# A nanobody on the helical face of the B8 subunit

The surface this nanobody covers is one side of a helix, together with neighbouring strands and a short loop, on the B8 subunit of NADH:ubiquinone oxidoreductase from green plants. Charged side chains gather at one end of the helix, and more hydrophobic ones lie farther along.

Target sequence: MAWRNSLSKSMQELRIHLCQTSAGSKGVRDFIVANYAEMKKANPHFPILIRECAGTEASLTARYDFGAEKSVNVQGATTGAVQQQLEQLILAGQSMPKSGE

Starting nanobody: QVQLVESGGGLVQAGGSLRLSCAASGFTVDDYSMAWFRRAPGKEREFVAAIIVPMGWTYYTDSVKGRFTISRDHAKNTVSLQMNSLRPEDTAVYYCARAKELTTDFDEATFDYWGQGTRVTVSA

Predicted complex (target, then binder):
């Protein structure tokens, strides 16, 4: 619940890779359908990039300051597991060096 | 009050085209996932096509891919199904439906509001 407010504070960009039709991406697709609107509402200027590619395995990638990135494979994950992995990317970013000031 | 009203059905020869329209009232069509289902004589209602919020993803049952196109018109608050290259097996009552659940499952149970249906008959 509070994790939505933390997205733009913990990372510079979230990329989500998925296949629009495959069974392995269903959890990520359902996650996007259920959560995207609230994520954008809580973080109106935060880039959330949805990258559809046939046959790709589902993944989440956070881009942090100084070019750091962390990716997690969520192929076959439930919608709840996808959320848990995103929360881990948020936690990781909260402990990372920040640019500016 | 939520209402869905289909129109545009009729009799057409095989190979022809029809455009079905679903007028929505009581909600903004762009805010919900919307679908078309159909019921052929003696059969259960089956999924035909959907357009899914928020990404605008479209899904089609295999037998209609490349022939049918689902779309929305914000100004008219409608969802449409353009049906090309029609076949006799497309003969059915077509229903417009609104999703109650935020998922990409297309079982009847995930839809809470339904139109009355519009009949499409495709003659050989």
């Amino acid at each position: 619940m509070a994790w939505r407010n933390s997205l733009s504070k913990s990372m510079q960009e979230l990329r989500i890779h998925l296949c629009q039709t495959s069974a392995g991406s269903k959890g990520v697709r359902d996650f996007i359908v259920a959560n995207y609107a609230e994520m954008k509402k809580a973080n109106p200027h935060f880039p959330i990039l949805i990258r559809e590619c046939a046959g790709t395995e589902a993944s989440l990638t956070a881009r942090y300051d100084f070019g750091a990135e962390k990716s997690v494979n969520v192929q076959g994950a439930t919608t709840g597991a996808v959320q848990q992995q995103l929360e881990q990317l948020i936690l990781a970013g909260q402990s990372m060096p920040k640019s500016g000031e | 009050q939520v209402q869905l009203v289909e129109s545009g059905g009729g009799l057409v020869q095989a190979g022809g085209s029809l455009r079905l329209s679903c007028a929505a009232s009581g909600f903004t069509v762009d805010d919900y996932s919307m679908a078309w289902f159909r019921r052929a004589p003696g059969k259960e209602r089956e999924f035909v096509a959907a357009i899914i919020v928020p990404m605008g993803w479209t899904y089609y049952t295999d037998s209609v891919k490349g022939r049918f196109t689902i779309s929305r018109d914000h100004a008219k608050n409608t969802v449409s199904l353009q049906m090309n290259s029609l076949r006799p097996e497309d003969t059915a009552v077509y229903y417009c439906a609104r999703a109650k659940e935020l998922t990409t499952d297309f079982d009847e149970a995930t839809f809470d509001y339904w139109g009355q249906g519009t009949r499409v008959t495709v003659s050989a």

Every structure and binding outcome here is computed rather than measured. Residues are numbered sequentially along each chain, without an antibody numbering scheme.

Two binder loops form the starting interface. CDR2 reaches from the target's Tyr36 across to its Gln20, while CDR3 follows the target helix from Lys26 to Ala34. Each candidate is made from the best design so far, called the baseline, and compared with it.

## The contact residues of CDR2 and CDR3

If we give the binder proline in place of Trp57 and glutamine in place of Thr104, do we lose affinity?

Result: Yes, predicted affinity falls. Trp57 lies against the target's Leu18, Gln20, Arg29, Ile32 and Glu52 and hydrogen-bonds to Glu52, while Thr104 hydrogen-bonds to the target's Asp30. The candidate has no reliable binding pose. Proline offers neither a broad ring nor a hydrogen-bond donor, though either mutation could be responsible.

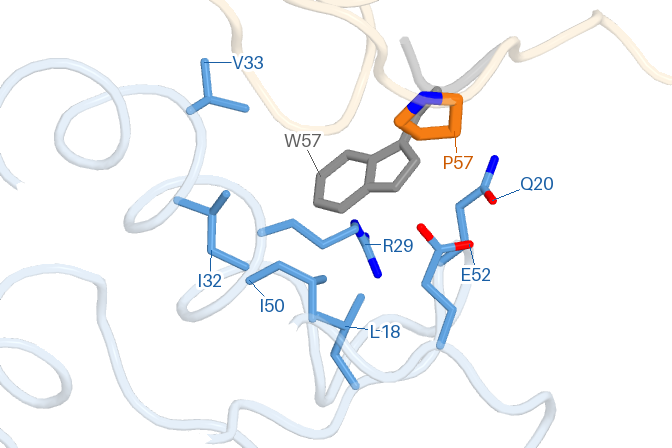
Proline in place of Trp57, overlaid on the baseline pose near target Leu18, Arg29 and Glu52, with the old side chain gray, the new one orange and target residues blue. These views use one predicted model apiece and draw its polar contacts as dashes; the text counts only contacts that most of the models share.

What is the verdict on tyrosine in place of both Pro54 and Thr104?

Result: Detrimental to predicted binding. Pro54 normally rests on the target's Tyr36, and Thr104 holds the target's Asp30 through both backbone and side chain. Large rings may not fit where these compact residues sit, but the modelled complex is too uncertain to tell.

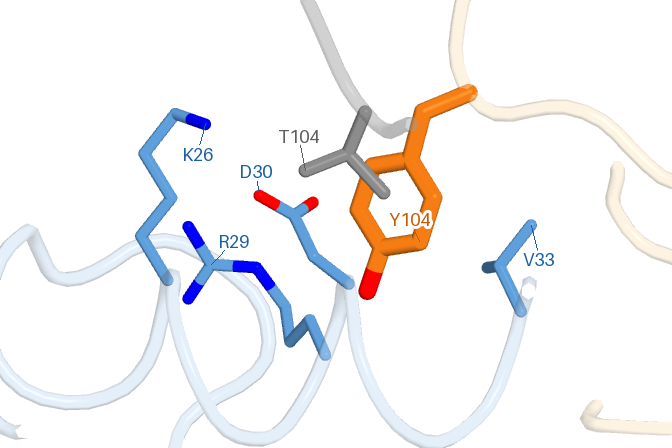
Tyrosine in place of Thr104, beside target Lys26, Arg29, Asp30 and Val33.

Does the binder gain or lose affinity with tyrosine in place of Thr58 and histidine in place of Tyr59?

Result: It is predicted to lose affinity. Both original residues engage Gln20 in the target's loop: Thr58 makes a backbone hydrogen bond, and Tyr59 leans on the glutamine while bonding to its backbone. The candidate cannot be placed with confidence. The shorter histidine might fail to span that gap.

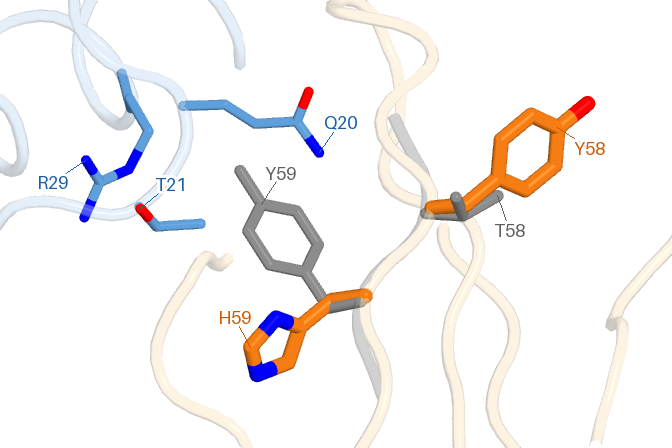
Tyrosine in place of Thr58 and histidine in place of Tyr59, overlaid on the baseline pose near target Gln20, Thr21 and Arg29.

What happens to affinity with tryptophan in place of Tyr59 and glycine in place of Asp105?

Result: Predicted affinity falls, and no convincing pose emerges. Glycine cannot reproduce the salt bridge from Asp105 to the target's Lys26, and tryptophan changes the ring and donor facing the target's Gln20. Either could hurt.

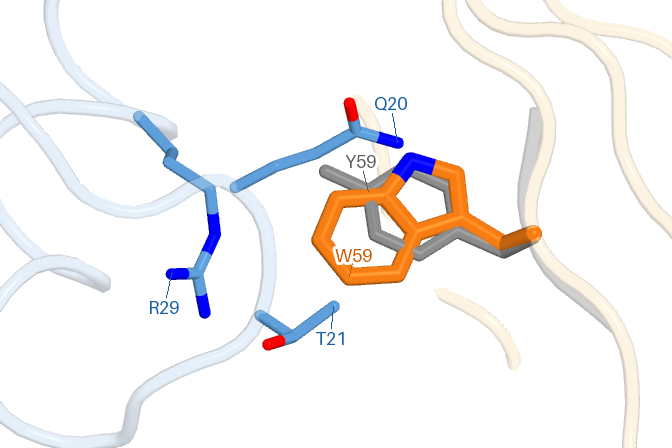
Tryptophan in place of Tyr59, overlaid on the baseline pose near target Gln20, Thr21 and Arg29.

What would you predict for lysine in place of both Val53 and Tyr59?

Result: Weaker engagement is expected. Val53 only grazes the target's Val33, whereas Tyr59 both packs and bonds at the target's Gln20, so losing the tyrosine seems the likelier cause. With the pose uncertain, the lysines' contacts are unknown.

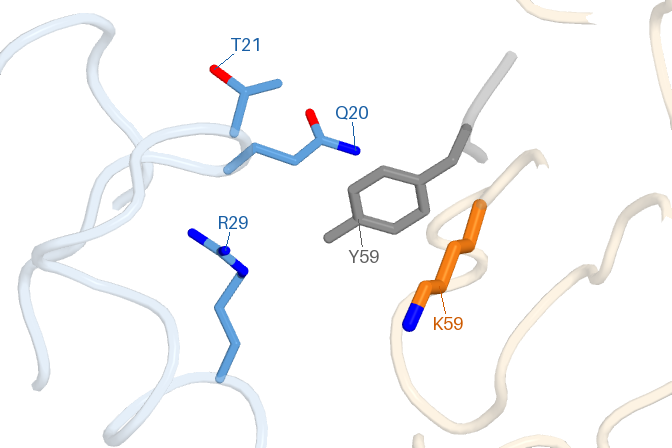
Lysine in place of Tyr59, near target Gln20, Thr21 and Arg29.

## The hydrophobic patch and its rim

Should tryptophan in place of Val53 and leucine in place of Phe106 go into affinity maturation?

Result: Yes, the pair boosts predicted binding and becomes part of the baseline. Where valine brushed the target's Val33, tryptophan reaches its Ala37. Neither residue at position 106 makes a lasting target contact, but the binder's Thr104 now packs against the target's Arg29. The added packing may help, although neither mutation can take the credit alone.

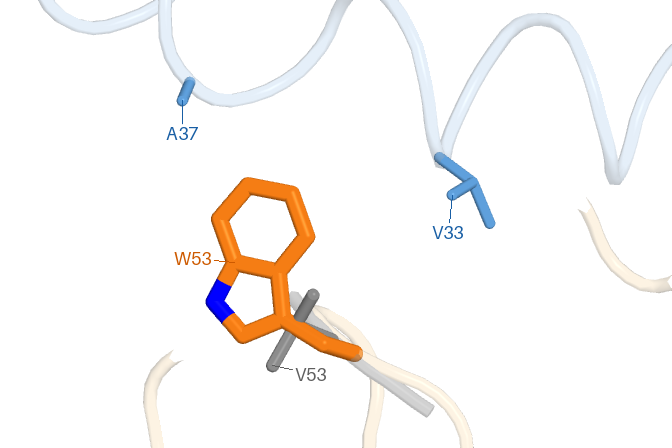
Tryptophan in place of Val53, beside target Val33 and Ala37.

Do we lose affinity with valine in place of Met55 and glutamate in place of Thr103?

Result: Yes, predicted affinity falls steeply. Met55 nestles against the target's Tyr36 and Ile50, while Thr103 skims its Lys26, Asp30 and Val33. Valine may be too short for the first site, and glutamate may be repelled by Asp30, but there is no dependable pose to check either idea.

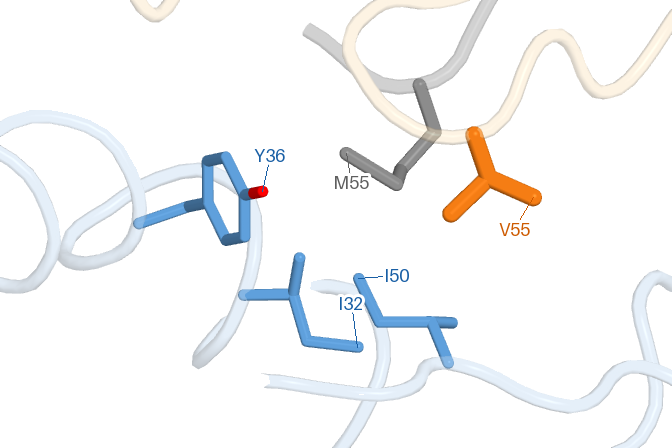
Valine in place of Met55, near target Ile32, Tyr36 and Ile50.

What is the verdict on valine in place of Trp53 and serine in place of Ala109?

Result: Beneficial in the prediction, so both are carried forward. Position 53 gives up the target's Ala37 and returns to a light touch on Val33, while position 109 has no stable target contact before or after. The contacts do not explain the gain, but the tryptophan appears dispensable. The baseline now differs from the start by Leu106 and Ser109.

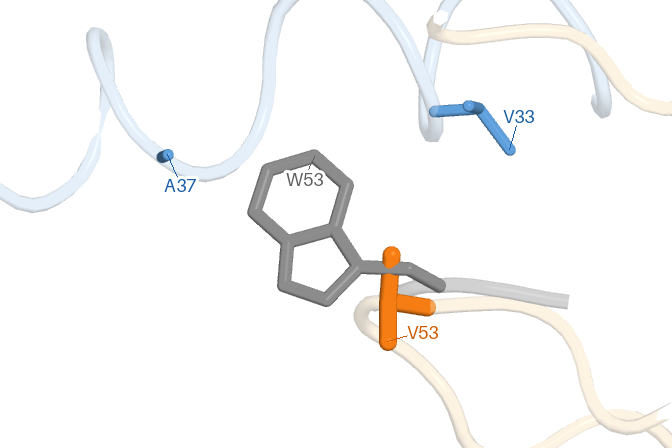
Valine in place of Trp53, beside target Val33 and Ala37.

## Between the target's loop and helix

Is affinity gained or lost with isoleucine in place of Val53 and aspartate in place of Tyr59?

Result: The predicted loss is large, and the binder finds no clear pose. Isoleucine is a modest change at a marginal contact with the target's Val33. Aspartate is the stronger suspect, since a short acid can replace neither tyrosine's ring nor its hydrogen-bond donor at the target's Gln20.

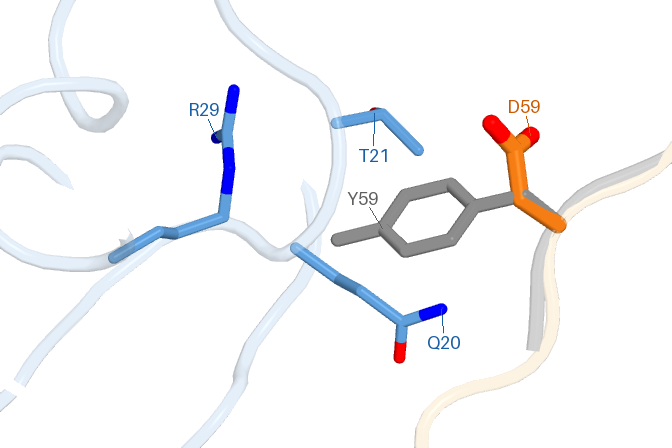
Aspartate in place of Tyr59, overlaid on the baseline pose near target Gln20, Thr21 and Arg29.

How does affinity respond to phenylalanine in place of Trp57 and glutamate in place of Tyr59?

Result: Computed affinity drops sharply. Phenylalanine is aromatic but lacks the ring NH that tryptophan can offer the target's Glu52. Glutamate likewise cannot donate to the backbone of the target's Gln20. Losing both bonds could explain why no trustworthy complex is found.

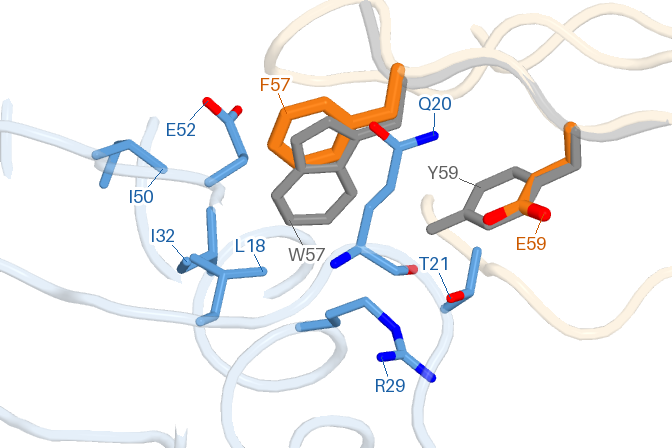
Phenylalanine in place of Trp57 and glutamate in place of Tyr59, overlaid on the baseline pose near target Leu18, Gln20, Arg29 and Glu52.

What would you expect from phenylalanine in place of Met55?

Result: Much weaker engagement is predicted. In this baseline Met55 touches the target's Ile32, Tyr36 and Ile50, and phenylalanine touches the same residues, so the contacts alone do not explain the loss. This mutation comes by itself, which suggests that hydrophobicity is not enough here. Flexible methionine may fit a space that a rigid ring fills poorly.

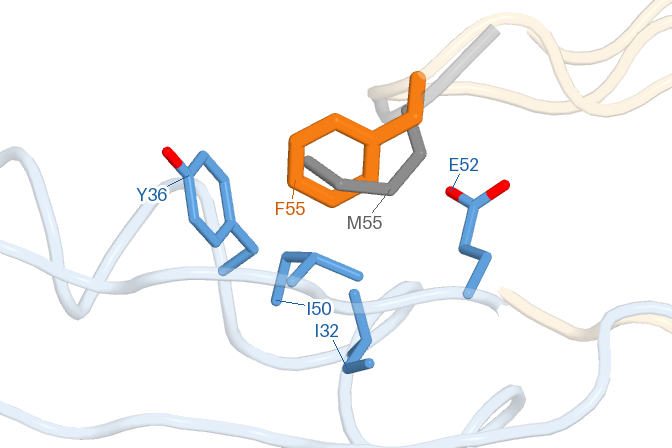
Phenylalanine in place of Met55, among target Ile32, Tyr36, Ile50 and Glu52.

## CDR3 and its CDR2 neighbours

Should asparagine in place of Thr103 go into affinity maturation?

Result: No, it undermines predicted binding. Both side chains make only glancing contact with the target's Asp30 and Val33, leaving no obvious lost interaction. Threonine's branched shape may help set the conformation of the loop.

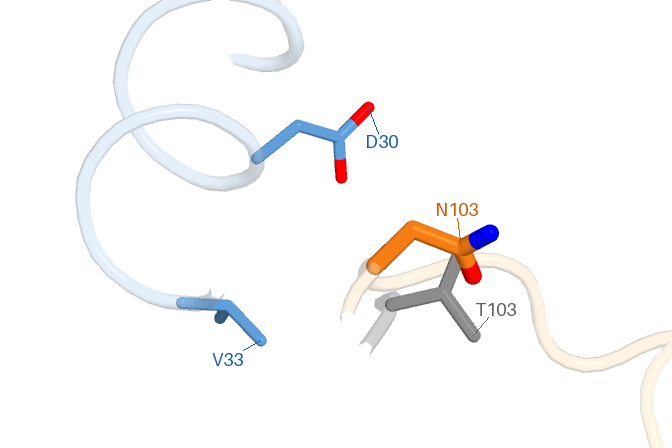
Asparagine in place of Thr103, beside target Asp30 and Val33.

If we put phenylalanine in place of Tyr59 and isoleucine in place of Leu102, do we lose affinity?

Result: Yes, predicted affinity falls a long way, and the pose becomes unreliable. Phenylalanine lacks the hydroxyl that bonds to the backbone of the target's Gln20. Isoleucine moves a branch point in the side chain that covers the target's Val33 and Ala34. Both changes look conservative, yet together they are poorly tolerated.

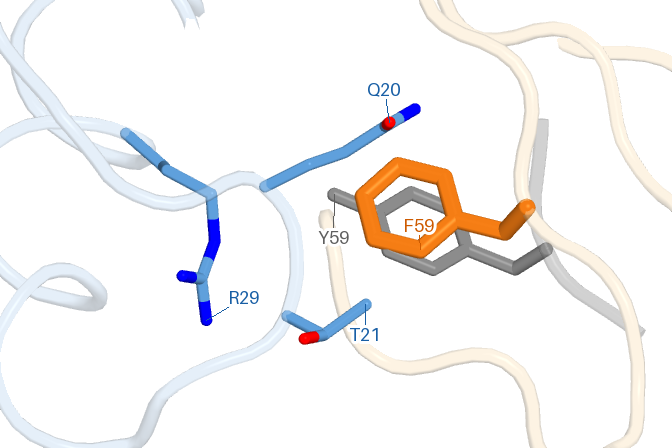
Phenylalanine in place of Tyr59, near target Gln20, Thr21 and Arg29.

What is the verdict on lysine in place of Ala99?

Result: Strongly beneficial for predicted binding, and Lys99 joins the baseline. Neither alanine nor lysine keeps any steady contact with the target. The gain belongs to this mutation alone, but the contacts cannot account for it. An effect on the shape or charge of CDR3 is one possibility.

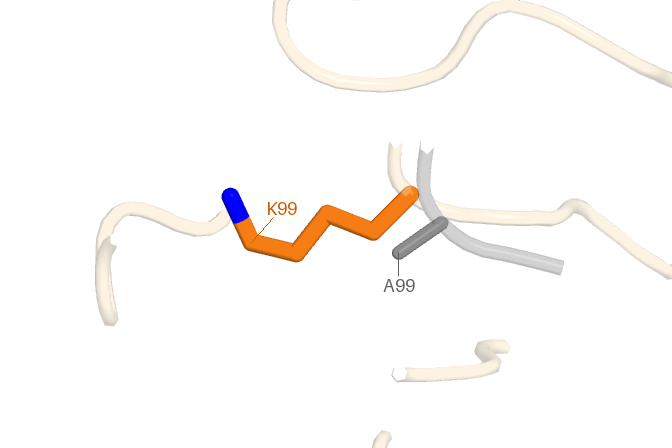
Lysine in place of Ala99, with no target residue close enough to be drawn.

Do we gain or lose affinity with valine in place of Ile52 and threonine in place of Tyr59?

Result: We lose a great deal of predicted affinity. Position 52 just brushes the target's Val33 either way. Threonine at 59, however, loses both the packing and the hydrogen bond at the target's Gln20, probably because it is too short. That points to the missing tyrosine without ruling out a cost at position 52.

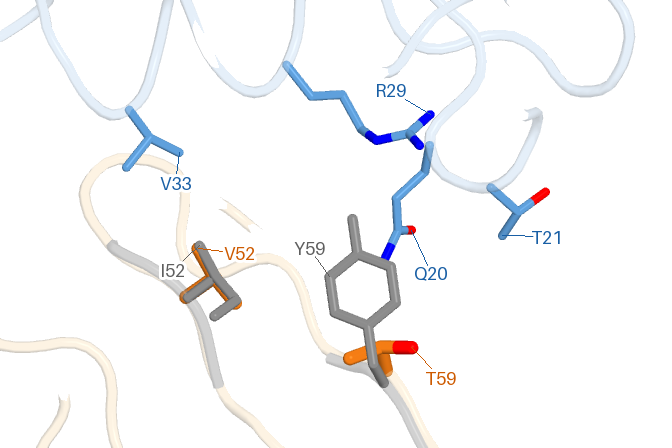
Valine in place of Ile52 and threonine in place of Tyr59, with target Gln20, Thr21, Arg29 and Val33.

## Around the target's Tyr36

What happens to affinity with arginine in place of Pro54 and lysine in place of Thr103?

Result: Modelled affinity falls heavily, with no well-defined pose. Long, positive side chains replace compact ones at the target's Tyr36 and beside its Asp30 and Val33. They may crowd the helix or reshape the binder's loops, and any attraction to Asp30 seems insufficient to compensate.

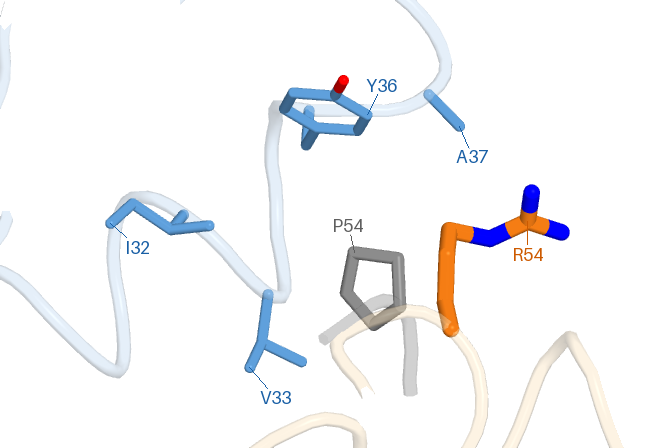
Arginine in place of Pro54, near target Ile32, Val33, Tyr36 and Ala37.

What would you predict for valine in place of Pro54 and glutamine in place of Leu102?

Result: Far weaker engagement is expected. Valine keeps the contact with the target's Tyr36 and adds Ile32, but the binder's Met55 loses its own hold on Tyr36. Where leucine packed against the target's Val33 and Ala34, polar glutamine merely skims them and Asp30. Both mutations may therefore loosen the hydrophobic fit, and neither is kept.

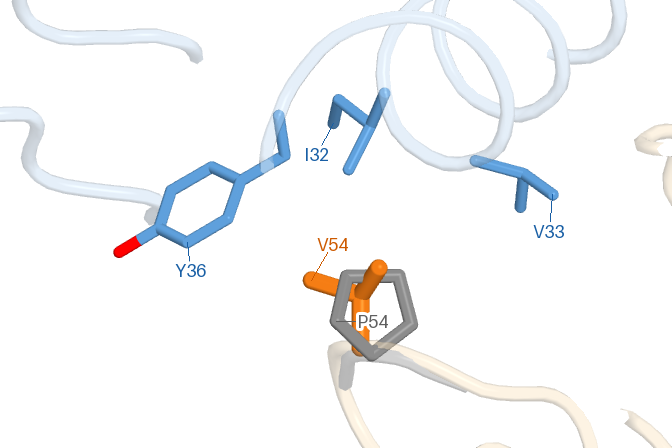
Valine in place of Pro54, beside target Ile32, Val33 and Tyr36.

## The whole interface

The best design carries lysine in place of Ala99, leucine in place of Phe106 and serine in place of Ala109. It is predicted to bind far better than the starting nanobody, with a confidently modelled interface.

Final sequence: QVQLVESGGGLVQAGGSLRLSCAASGFTVDDYSMAWFRRAPGKEREFVAAIIVPMGWTYYTDSVKGRFTISRDHAKNTVSLQMNSLRPEDTAVYYCARKKELTTDLDESTFDYWGQGTRVTVSA

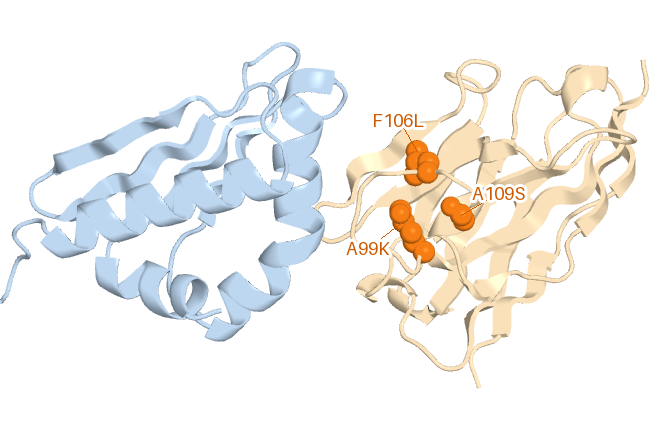
The final complex, with the target pale blue, the binder pale orange and side chains that differ from the start shown as orange spheres.

What does this target want from a binder? In CDR2, the predictions favor compact proline at 54 and flexible methionine at 55 against the target's Tyr36, with the methionine also reaching Ile50. They favor tryptophan at 57 for broad packing and a hydrogen bond to the target's Glu52. The backbone at 58 and the ring and hydroxyl of Tyr59 hold the target's Gln20.

In CDR3, they favor hydrophobic leucine at 102 over the target's Val33 and Ala34, and threonine at 104 bonding to its Asp30 and resting on Arg29. Aspartate at 105 pairs with the target's Lys26, though it also sits near the like charge of Asp30.

The predictions argue against phenylalanine at 55, asparagine at 103 and giving up the interface's hydrogen-bond donors. Every candidate that replaces Pro54, Trp57 or Tyr59 fares worse, although each carries a second mutation, so those preferences are less certain. Overall, the predictions favor keeping the contact residues and varying CDR3 positions that make no steady contact with the target, with lysine at 99 the best-supported choice.